# Designing a nanobody against an Rrf2 family regulator

The starting design is a 120-residue nanobody that lies against two helical stretches and the nearby loops of its target, an Rrf2 family transcriptional regulator from Bacteroidota. All structures and binding effects described here come from computation, and none has been measured in a laboratory.

Target sequence: MAKFFNVSEAASIGIHSMVLIAKSEGILNVTKISEIMGFSRHHVAKVMQKLSKAGVVIGTRGPAGGFVLAMKPIDITLLLIYESIEGKIIDRDCPFDYPVCPFNKCLLDNMANDINKTFKDYMMSRTLDYYLKNGY

Starting nanobody: QVQLQESGGGLVQPGGSLRLSCAASGSDFIALDAGWYRQTPGNQRELVATIEDDGSADYADSLKGRFTISRENAENTVYLQMNSLKPEDTAIYYCKYNILDENDYFADYWGQGTQVTVSS

A model of the two together, with the target as the first chain:
């Protein structure tokens, strides 16, 4: 079992859907996102539910209803999207899941936490505003 | 429109067990999270347990593993197994579903409630 961050299908759906919503001139709902991305309505619905619970998007009612951003594009990082879906990335004393370590120093040093830091730094450096302004 | 039907409540002696069930029915909906709440007179509803569509469950700390929530996604039914019941568990128990309806709108649906009474 991996002790690092997870780049799941859910995280992929969330990141791509949020960029689509930010770029769209029209309102996108679960059905339209599902059609554009080719993921099931259920998977998209679950991801959008998590983003809504996190306060990143707002669902609007009515025949023309769908999702709008709850925050400015500059304030929505890929890290916020990722952690809204997968939970916060947490550093650990040991990347392996075992009860007792016979060594006085970790055999992997701080490698897992260094990888997590690199991932977090990249994801923090990218906002929805970045994608709106850079030809995506 | 989605309808919720709760069952399984009743009168039981301390130390006894009950199994509550809640079935969601209706046309063209996606059932997401579900849960059980309970309410005593004069108080707000309090969380008992929640379960996500993948089976991940969370419980109120005070229940000490006496209650187990589970679900059958094919039947859109959620269950609450209540063991080692105590008089303080006496309450009306409500199920809740979070649903995506046919218009892609998220909504919480509540059951009508089922009475659980634990008395000697």
């Amino acid at each position: 079992m991996a002790k690092f961050f997870n780049v799941s299908e859910a995280a992929s759906i969330g990141i791509h859907s949020m960029v689509l919503i930010a770029k769209s001139e029209g309102i996108l709902n679960v059905t339209k996102i599902s059609e554009i991305m080719g993921f099931s309505r259920h998977h998209v619905a679950k991801v959008m539910q998590k983003l809504s619970k996190a306060g990143v998007v707002i669902g609007t009612r009515g025949p023309a209803g769908g999702f709008v951003l709850a925050m400015k594009p500059i304030d929505i990082t890929l890290l916020l999207i990722y952690e809204s879906i997968e939970g916060k990335i947490i550093d650990r004393d040991c990347p392996f899941d075992y009860p007792v370590c016979p060594f006085n120093k970790c055999l992997l040093d701080n490698m897992a936490n260094d990888i997590n830091k690199t991932f977090k730094d990249y994801m923090m450096s990218r906002t929805l505003d970045y994608y709106l302004k850079n030809g995506y | 429109q989605v309808q919720l039907q709760e069952s399984g409540g009743g009168l039981v002696q301390p130390g006894g067990s009950l199994r509550l069930s809640c079935a969601a029915s209706g046309s063209d909906f996606i059932a997401l999270d579900a849960g059980w709440y309970r309410q005593t007179p004069g108080n707000q509803r309090e969380l008992v347990a929640t379960i996500e569509d993948d089976g991940s469950a969370d419980y109120a700390d005070s229940l000490k593993g006496r209650f187990t929530i589970s679900r059958e996604n094919a039947e859109n039914t959620v269950y609450l197994q209540m063991n080692s019941l105590k008089p303080e568990d006496t309450a009306i128990y409500y199920c809740k579903y979070n649903i995506l309806d046919e218009n892609d709108y998220f909504a919480d649906y509540w059951g009508q409630g089922t009475q659980v009474t634990v008395s000697s």

Residues are numbered sequentially along each chain, without an antibody numbering scheme. In the binder's CDR1, Ile30 rests on target Arg41 and His42, Leu32 rests on Gln49, and Asp33 bonds to Gln49 and Lys53. Asp53 in CDR2 engages target His42 and Lys46.

CDR3 supplies the rest. Asn98 hydrogen-bonds to target Gln49, Leu100 touches Val30, Asp104 holds Asn29 through Thr31 and Arg41, and Tyr105 meets Arg61. Phe106 sits against target Ala45, Met48, Gln49 and Phe67. This design is the first running best, and each change below is made in the binder.

## L32S and Y105F

Leu32 leans on target Gln49, while Tyr105 lies against Arg61 and hydrogen-bonds to it. What happens when the leucine becomes serine and the tyrosine loses its hydroxyl?

Prediction: The modelled interaction gets weaker, and the mutant has no reliable pose. Lost packing at 32 or a lost hydrogen bond at 105 could be responsible, but the two cannot be separated.

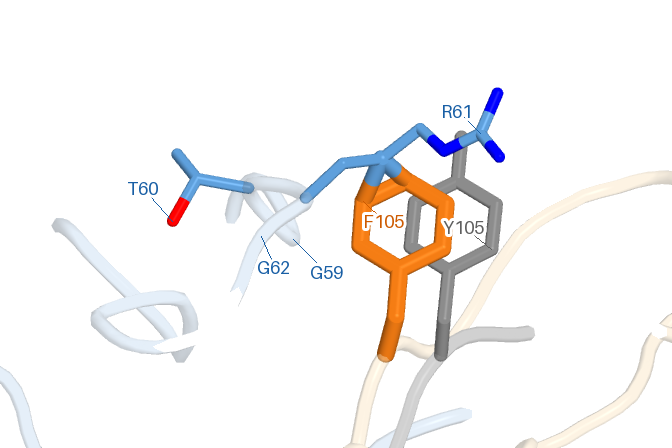
Y105F near target Gly59 through Gly62, with the old side chain in gray, the new one in orange and target residues in blue. Each close-up shows one of several predicted models, with close polar atoms joined by dashes; the description keeps to bonds found in a majority of the models.

## I30S and L32Y

Ile30 covers target Arg41 and His42, and Leu32 touches Gln49. How does CDR1 fare with a small polar residue at 30 and an aromatic ring at 32?

Prediction: The mutant is predicted to bind far more weakly, with no trustworthy placement. Serine may leave the helix uncovered, or tyrosine may crowd it.

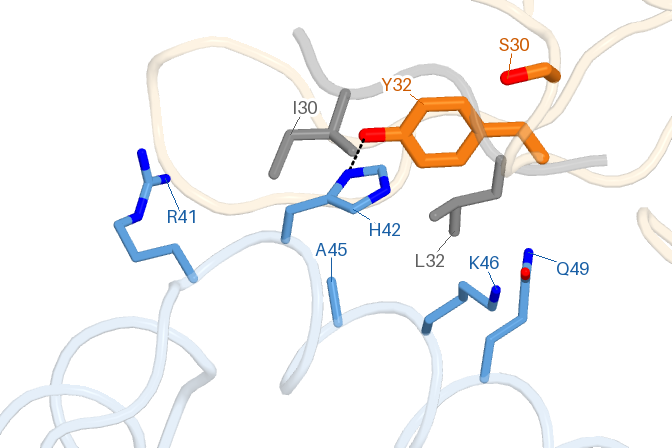
I30S and L32Y beside target Arg41, His42, Ala45, Lys46 and Gln49.

## Y105V

Tyr105 offers target Arg61 both a ring and a hydrogen bond. What does a short, branched valine do in its place?

Prediction: Predicted affinity is about the same, so the running best stays. Val105 still touches Arg61, and binder Asp53 and Asp104 add contacts with target His42 and Asn29, respectively. The tyrosine's hydrogen bond seems dispensable here.

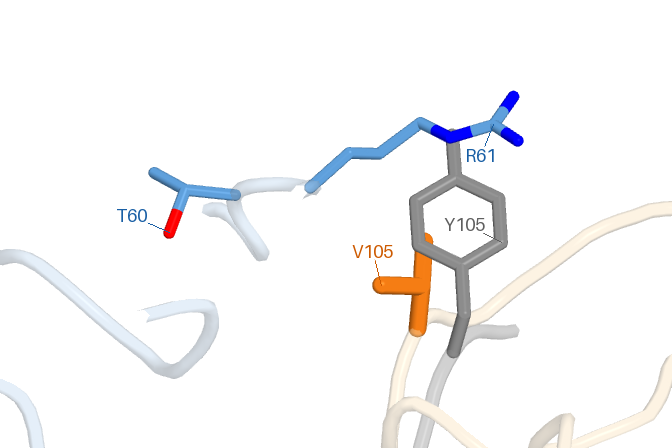
Y105V next to target Thr60 and Arg61.

## N103E and D104S

Asn103 has no lasting contact, whereas Asp104 hydrogen-bonds to target Val30 and Thr31 and forms a salt bridge with Arg41. What if the negative charge moves back one position?

Prediction: The modelled interface improves, and this mutant becomes the running best. Glu103 takes over the bonds to Val30, Thr31 and Arg41. Ser104 turns to target Thr60, Gly66 and Phe67, while binder Glu102 reaches the Gly62 backbone and Phe106 adds Ser52. The pair probably helps by keeping an acid at Arg41 while engaging more of the neighbouring loop.

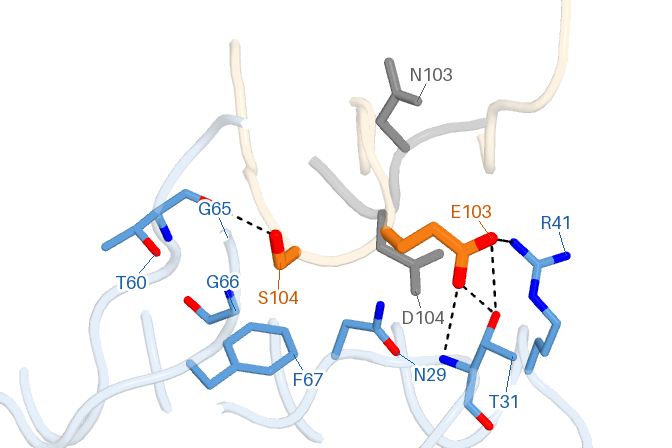
N103E and D104S among target Asn29, Thr31, Arg41, Thr60 and Gly65 through Phe67.

## A31S and L100I

Ala31 only grazes target His42, and Leu100 now nestles against Val30 and Ala45. What comes of adding a hydroxyl at 31 and moving the branch point at 100?

Prediction: The predicted effect is negative. Ser31 remains marginal, Ile100 keeps Ala45 but loses Val30, and binder Ser104 gives up its backbone-to-backbone bond with target Thr60. Isoleucine's shape may suit this patch less well, though serine could contribute too.

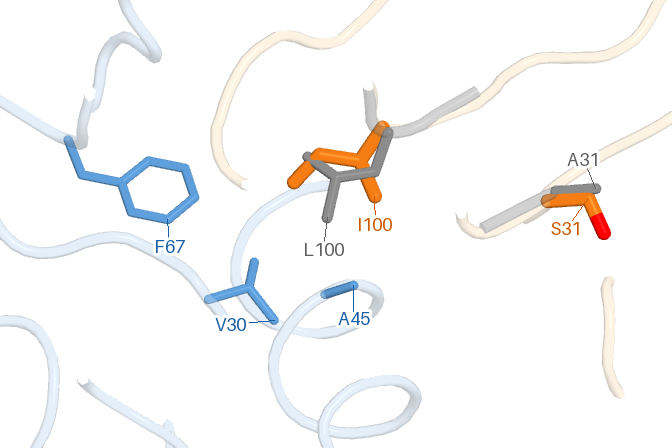
A31S and L100I, with target Val30, Ala45 and Phe67.

## Y105L

In the running best, Tyr105 simply lies against target Arg61. How does leucine, which reaches further than valine, compare?

Prediction: This mutant is predicted to bind more tightly and is carried forward. Leu105 contacts target Asn29, Gly66 and Phe67 as well as Arg61, suggesting a better fit between the loops. Its neighbours rearrange: Glu103 now forms a salt bridge with target Arg61, Ser104 takes over the backbone bond to Val30, and Glu102 releases Gly62.

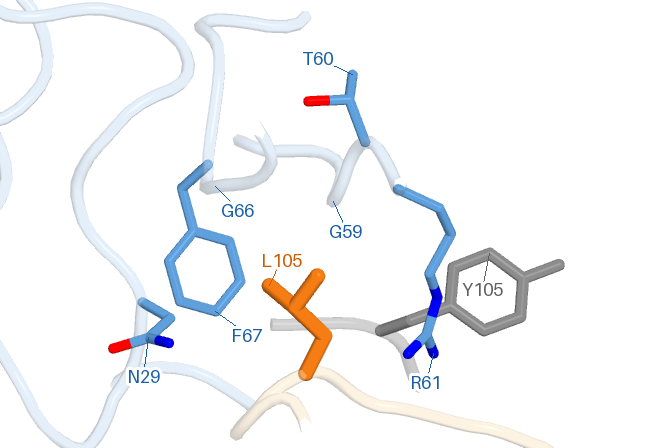
Y105L among target Asn29, Gly59 through Arg61, Gly66 and Phe67.

## I30T, D33E, D101N and L105Y

Ile30 touches target His42, and Asp33 bonds to Lys46, Gln49 and Lys53. Asp101 pairs with Arg61, beside the site Leu105 occupies. What follows from a more polar 30, a longer acid at 33, a neutral 101 and tyrosine back at 105?

Prediction: Predicted affinity is much lower, and the pose is uncertain. The mutant reverses the favorable leucine change and removes a charge that paired with Arg61. Both are plausible costs, but no single change can be blamed.

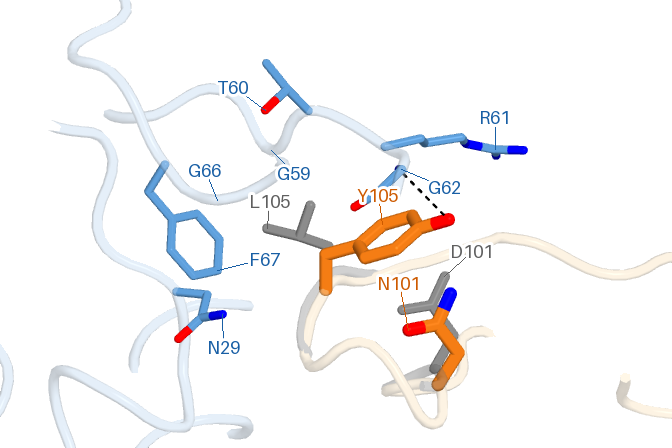
D101N and L105Y near target Asn29, Gly59 through Gly62, Gly66 and Phe67.

## L32T and A107D

Leu32 rests on target Gln49, and Ala107 just brushes Arg61. What is the effect of threonine at 32 and an acid at 107?

Prediction: The modelled interface deteriorates sharply. Thr32 still touches Gln49, and Asp107 makes no salt bridge with Arg61. Binder Leu105 gains a backbone bond to Arg61, but Asp53, Leu100 and Phe106 lose packing against target Lys46, Ala45 and Ser52, respectively. This suggests a looser seat on the helix.

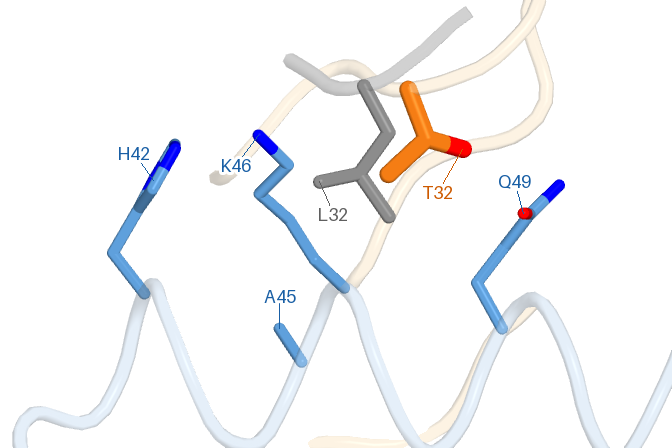
L32T beside target His42, Ala45, Lys46 and Gln49.

## L32M, E52R, D53L and F106Y

Leu32 meets target Gln49, Glu52 lies at the edge of Lys46, and Asp53 bonds to His42 and Lys46. Phe106 fills the patch around Met48 and Phe67. What if both acids are replaced, along with methionine at 32 and tyrosine at 106?

Prediction: The modelled interaction gets far weaker, and no dependable pose emerges. Arginine may repel Lys46, leucine cannot form a salt bridge, and a hydroxyl may fit poorly in the largely nonpolar patch. Their separate effects are unknown.

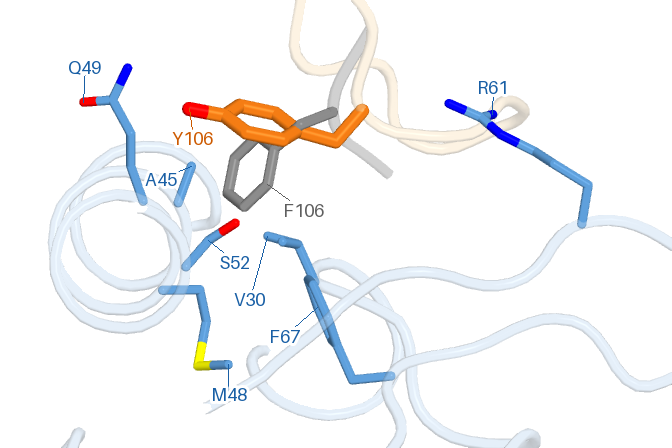
F106Y, overlaid on the earlier design's pose, with target Val30, Ala45, Met48, Gln49, Ser52, Arg61 and Phe67.

## L32I and L100M

Leu32 contacts target Gln49, and Leu100 contacts Val30 and Ala45. How do other hydrophobic side chains of similar size perform?

Prediction: The predicted effect is strongly negative. Yet Ile32 adds target Ala45 and Lys46, and Met100 keeps the leucine's partners. Binder Glu103 and Ser104 lose backbone bonds to target Asn29 and Val30, so CDR3 may be displaced, although the contacts hardly explain so large a drop.

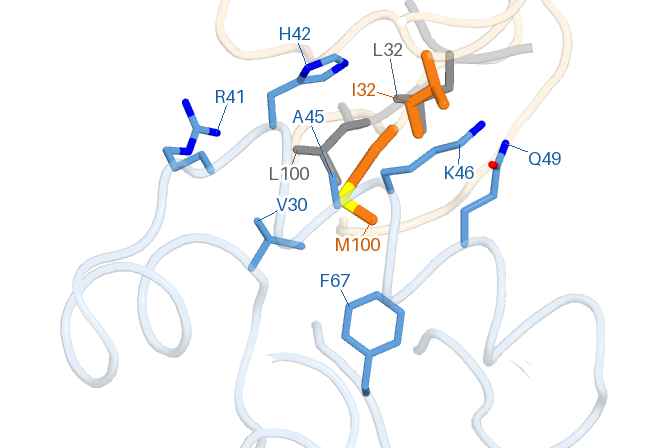
L32I and L100M with target Val30, Arg41, His42, Ala45, Lys46, Gln49 and Phe67.

## E103N and L105V

Glu103 pairs with target Arg61, and Leu105 spans Asn29, Arg61, Gly66 and Phe67. What happens when both are shortened and the charge is removed?

Prediction: The mutant is predicted to bind much more weakly. Asn103 keeps a backbone bond to Asn29 and touches Gly62, but the salt bridge is gone. Val105 shifts to target Gly59, Thr60 and Gly65, and binder Phe106 loses its backbone bond to Arg61. Together, the changes appear to loosen the hold on that arginine.

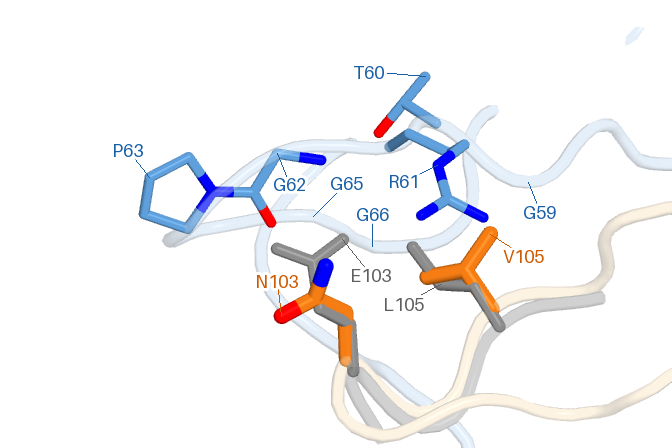
E103N and L105V along target Gly59 through Pro63, Gly65 and Gly66.

## I30T and L105A

Ile30 lies on target His42, and Leu105 sits between Asn29 and Arg61. How does the design respond to smaller side chains at both?

Prediction: Predicted affinity is far lower, and the binder cannot be placed with confidence. Losing nonpolar surface in both CDR1 and CDR3 is a likely cause.

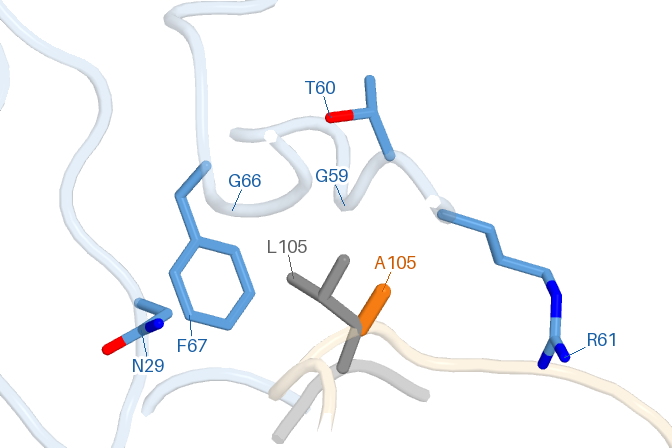
L105A near target Asn29, Gly59 through Arg61, Gly66 and Phe67.

## A107G

Ala107 makes only glancing contact with target Arg61. Does its methyl group matter?

Prediction: The modelled interface deteriorates greatly. Gly107 grazes Arg61 just as alanine does, so the contacts offer no explanation. Glycine may make this version of CDR3 too flexible.

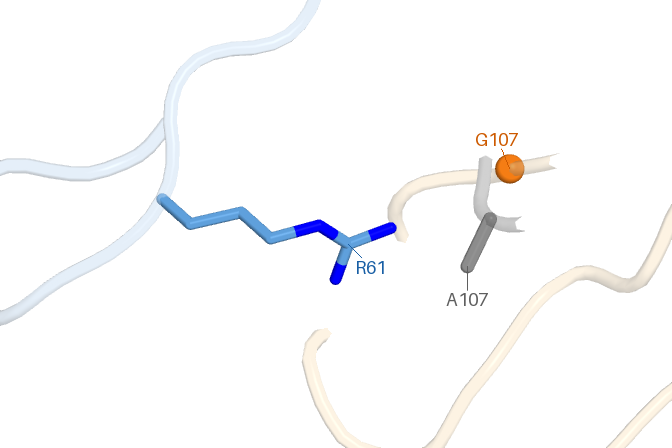
A107G beside target Arg61.

## L105W

Leu105 touches target Asn29, Arg61, Gly66 and Phe67. What does the broad ring system of tryptophan do here?

Prediction: The modelled interaction gets weaker. Trp105 contacts only Thr60 and Arg61, and binder Glu103 loses its salt bridge to Arg61, though Glu102 regains Gly62. The ring seems too bulky to settle where leucine does.

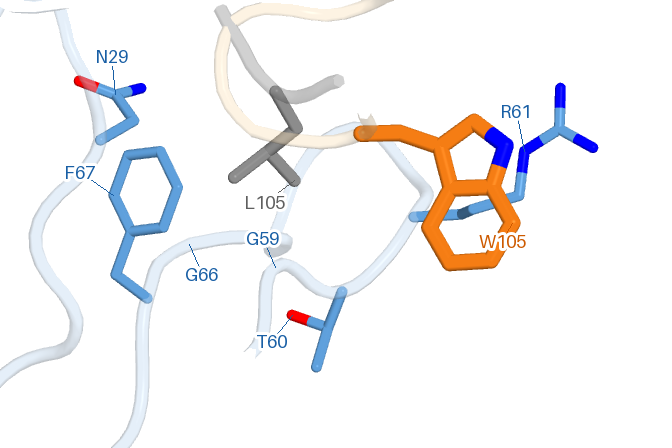
L105W among target Asn29, Gly59 through Arg61, Gly66 and Phe67.

## N98E, E103Q, S104E and A107G

Asn98 hydrogen-bonds to target Gln49, Glu103 pairs with Arg61, Ser104 lies along Asn29 through Thr31, and Ala107 brushes Arg61. What results from acids at 98 and 104, a neutral 103 and glycine at 107?

Prediction: Predicted affinity is higher, and the mutant becomes the running best. Glu98 keeps Gln49 and adds a salt bridge to target Lys53. Glu104 hydrogen-bonds to Val30 and Thr31 and pairs with Arg41, while Gln103 and Gly107 have little or no contact.

The new salt bridges plausibly outweigh the one lost at Arg61, though no change is isolated. Glycine at 107, costly alone, is either tolerated or compensated for in this setting.

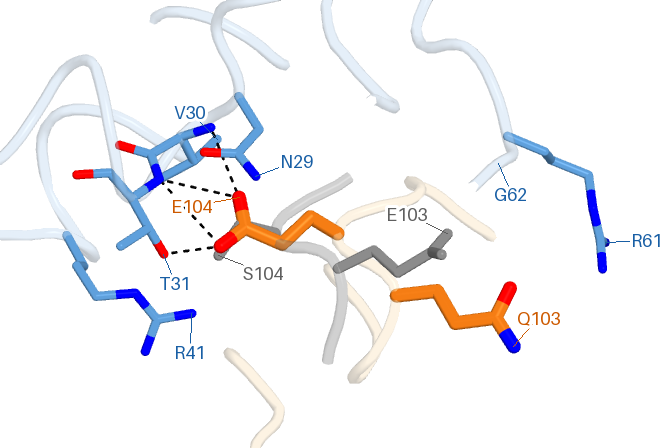
E103Q and S104E near target Asn29 through Thr31, Arg41, Arg61 and Gly62.

## What the target wants from a binder

The best design overall carries N98E, N103Q, D104E, Y105L and A107G relative to the start. It is predicted to bind far more tightly, with moderate confidence in the modelled interface.

Final nanobody: QVQLQESGGGLVQPGGSLRLSCAASGSDFIALDAGWYRQTPGNQRELVATIEDDGSADYADSLKGRFTISRENAENTVYLQMNSLKPEDTAIYYCKYEILDEQELFGDYWGQGTQVTVSS

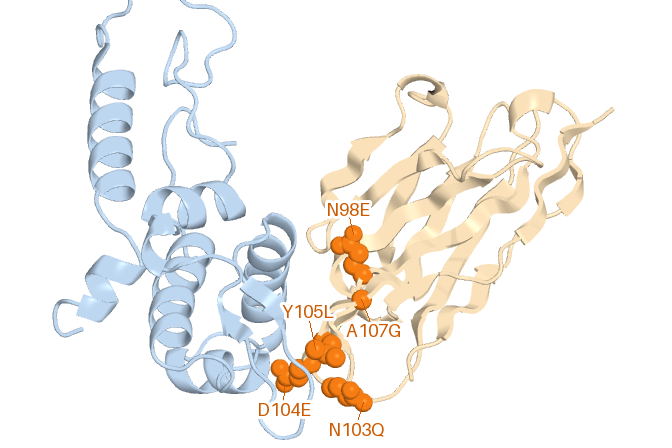
The final complex, with the target in pale blue, the binder in pale orange and side chains that differ from the start as orange spheres.

The predictions favor acids facing the target's basic residues. Binder Asp28 and Glu104 pair with Arg41, Glu98 pairs with Lys53, and Asp33, Glu52 and Asp53 gather around Lys46. Glu104 also hydrogen-bonds to the backbone of target Val30 and Thr31.

They also favor well-fitted hydrophobic side chains: Ile30 over target Arg41, His42 and Ala45, Leu32 on Gln49, Leu100 on Val30, and Phe106 in the patch around Met48 and Phe67. The clearest single-change evidence is for leucine at 105, beside target Gly59 through Arg61, where it outperforms tyrosine and tryptophan.

The predictions argue against large rings at 105, glycine at 107 on its own, polar replacements at 30, replacing Leu32 or Leu100, and removing the CDR2 acids. The last three cautions come from combined changes, so they are less certain for any one position.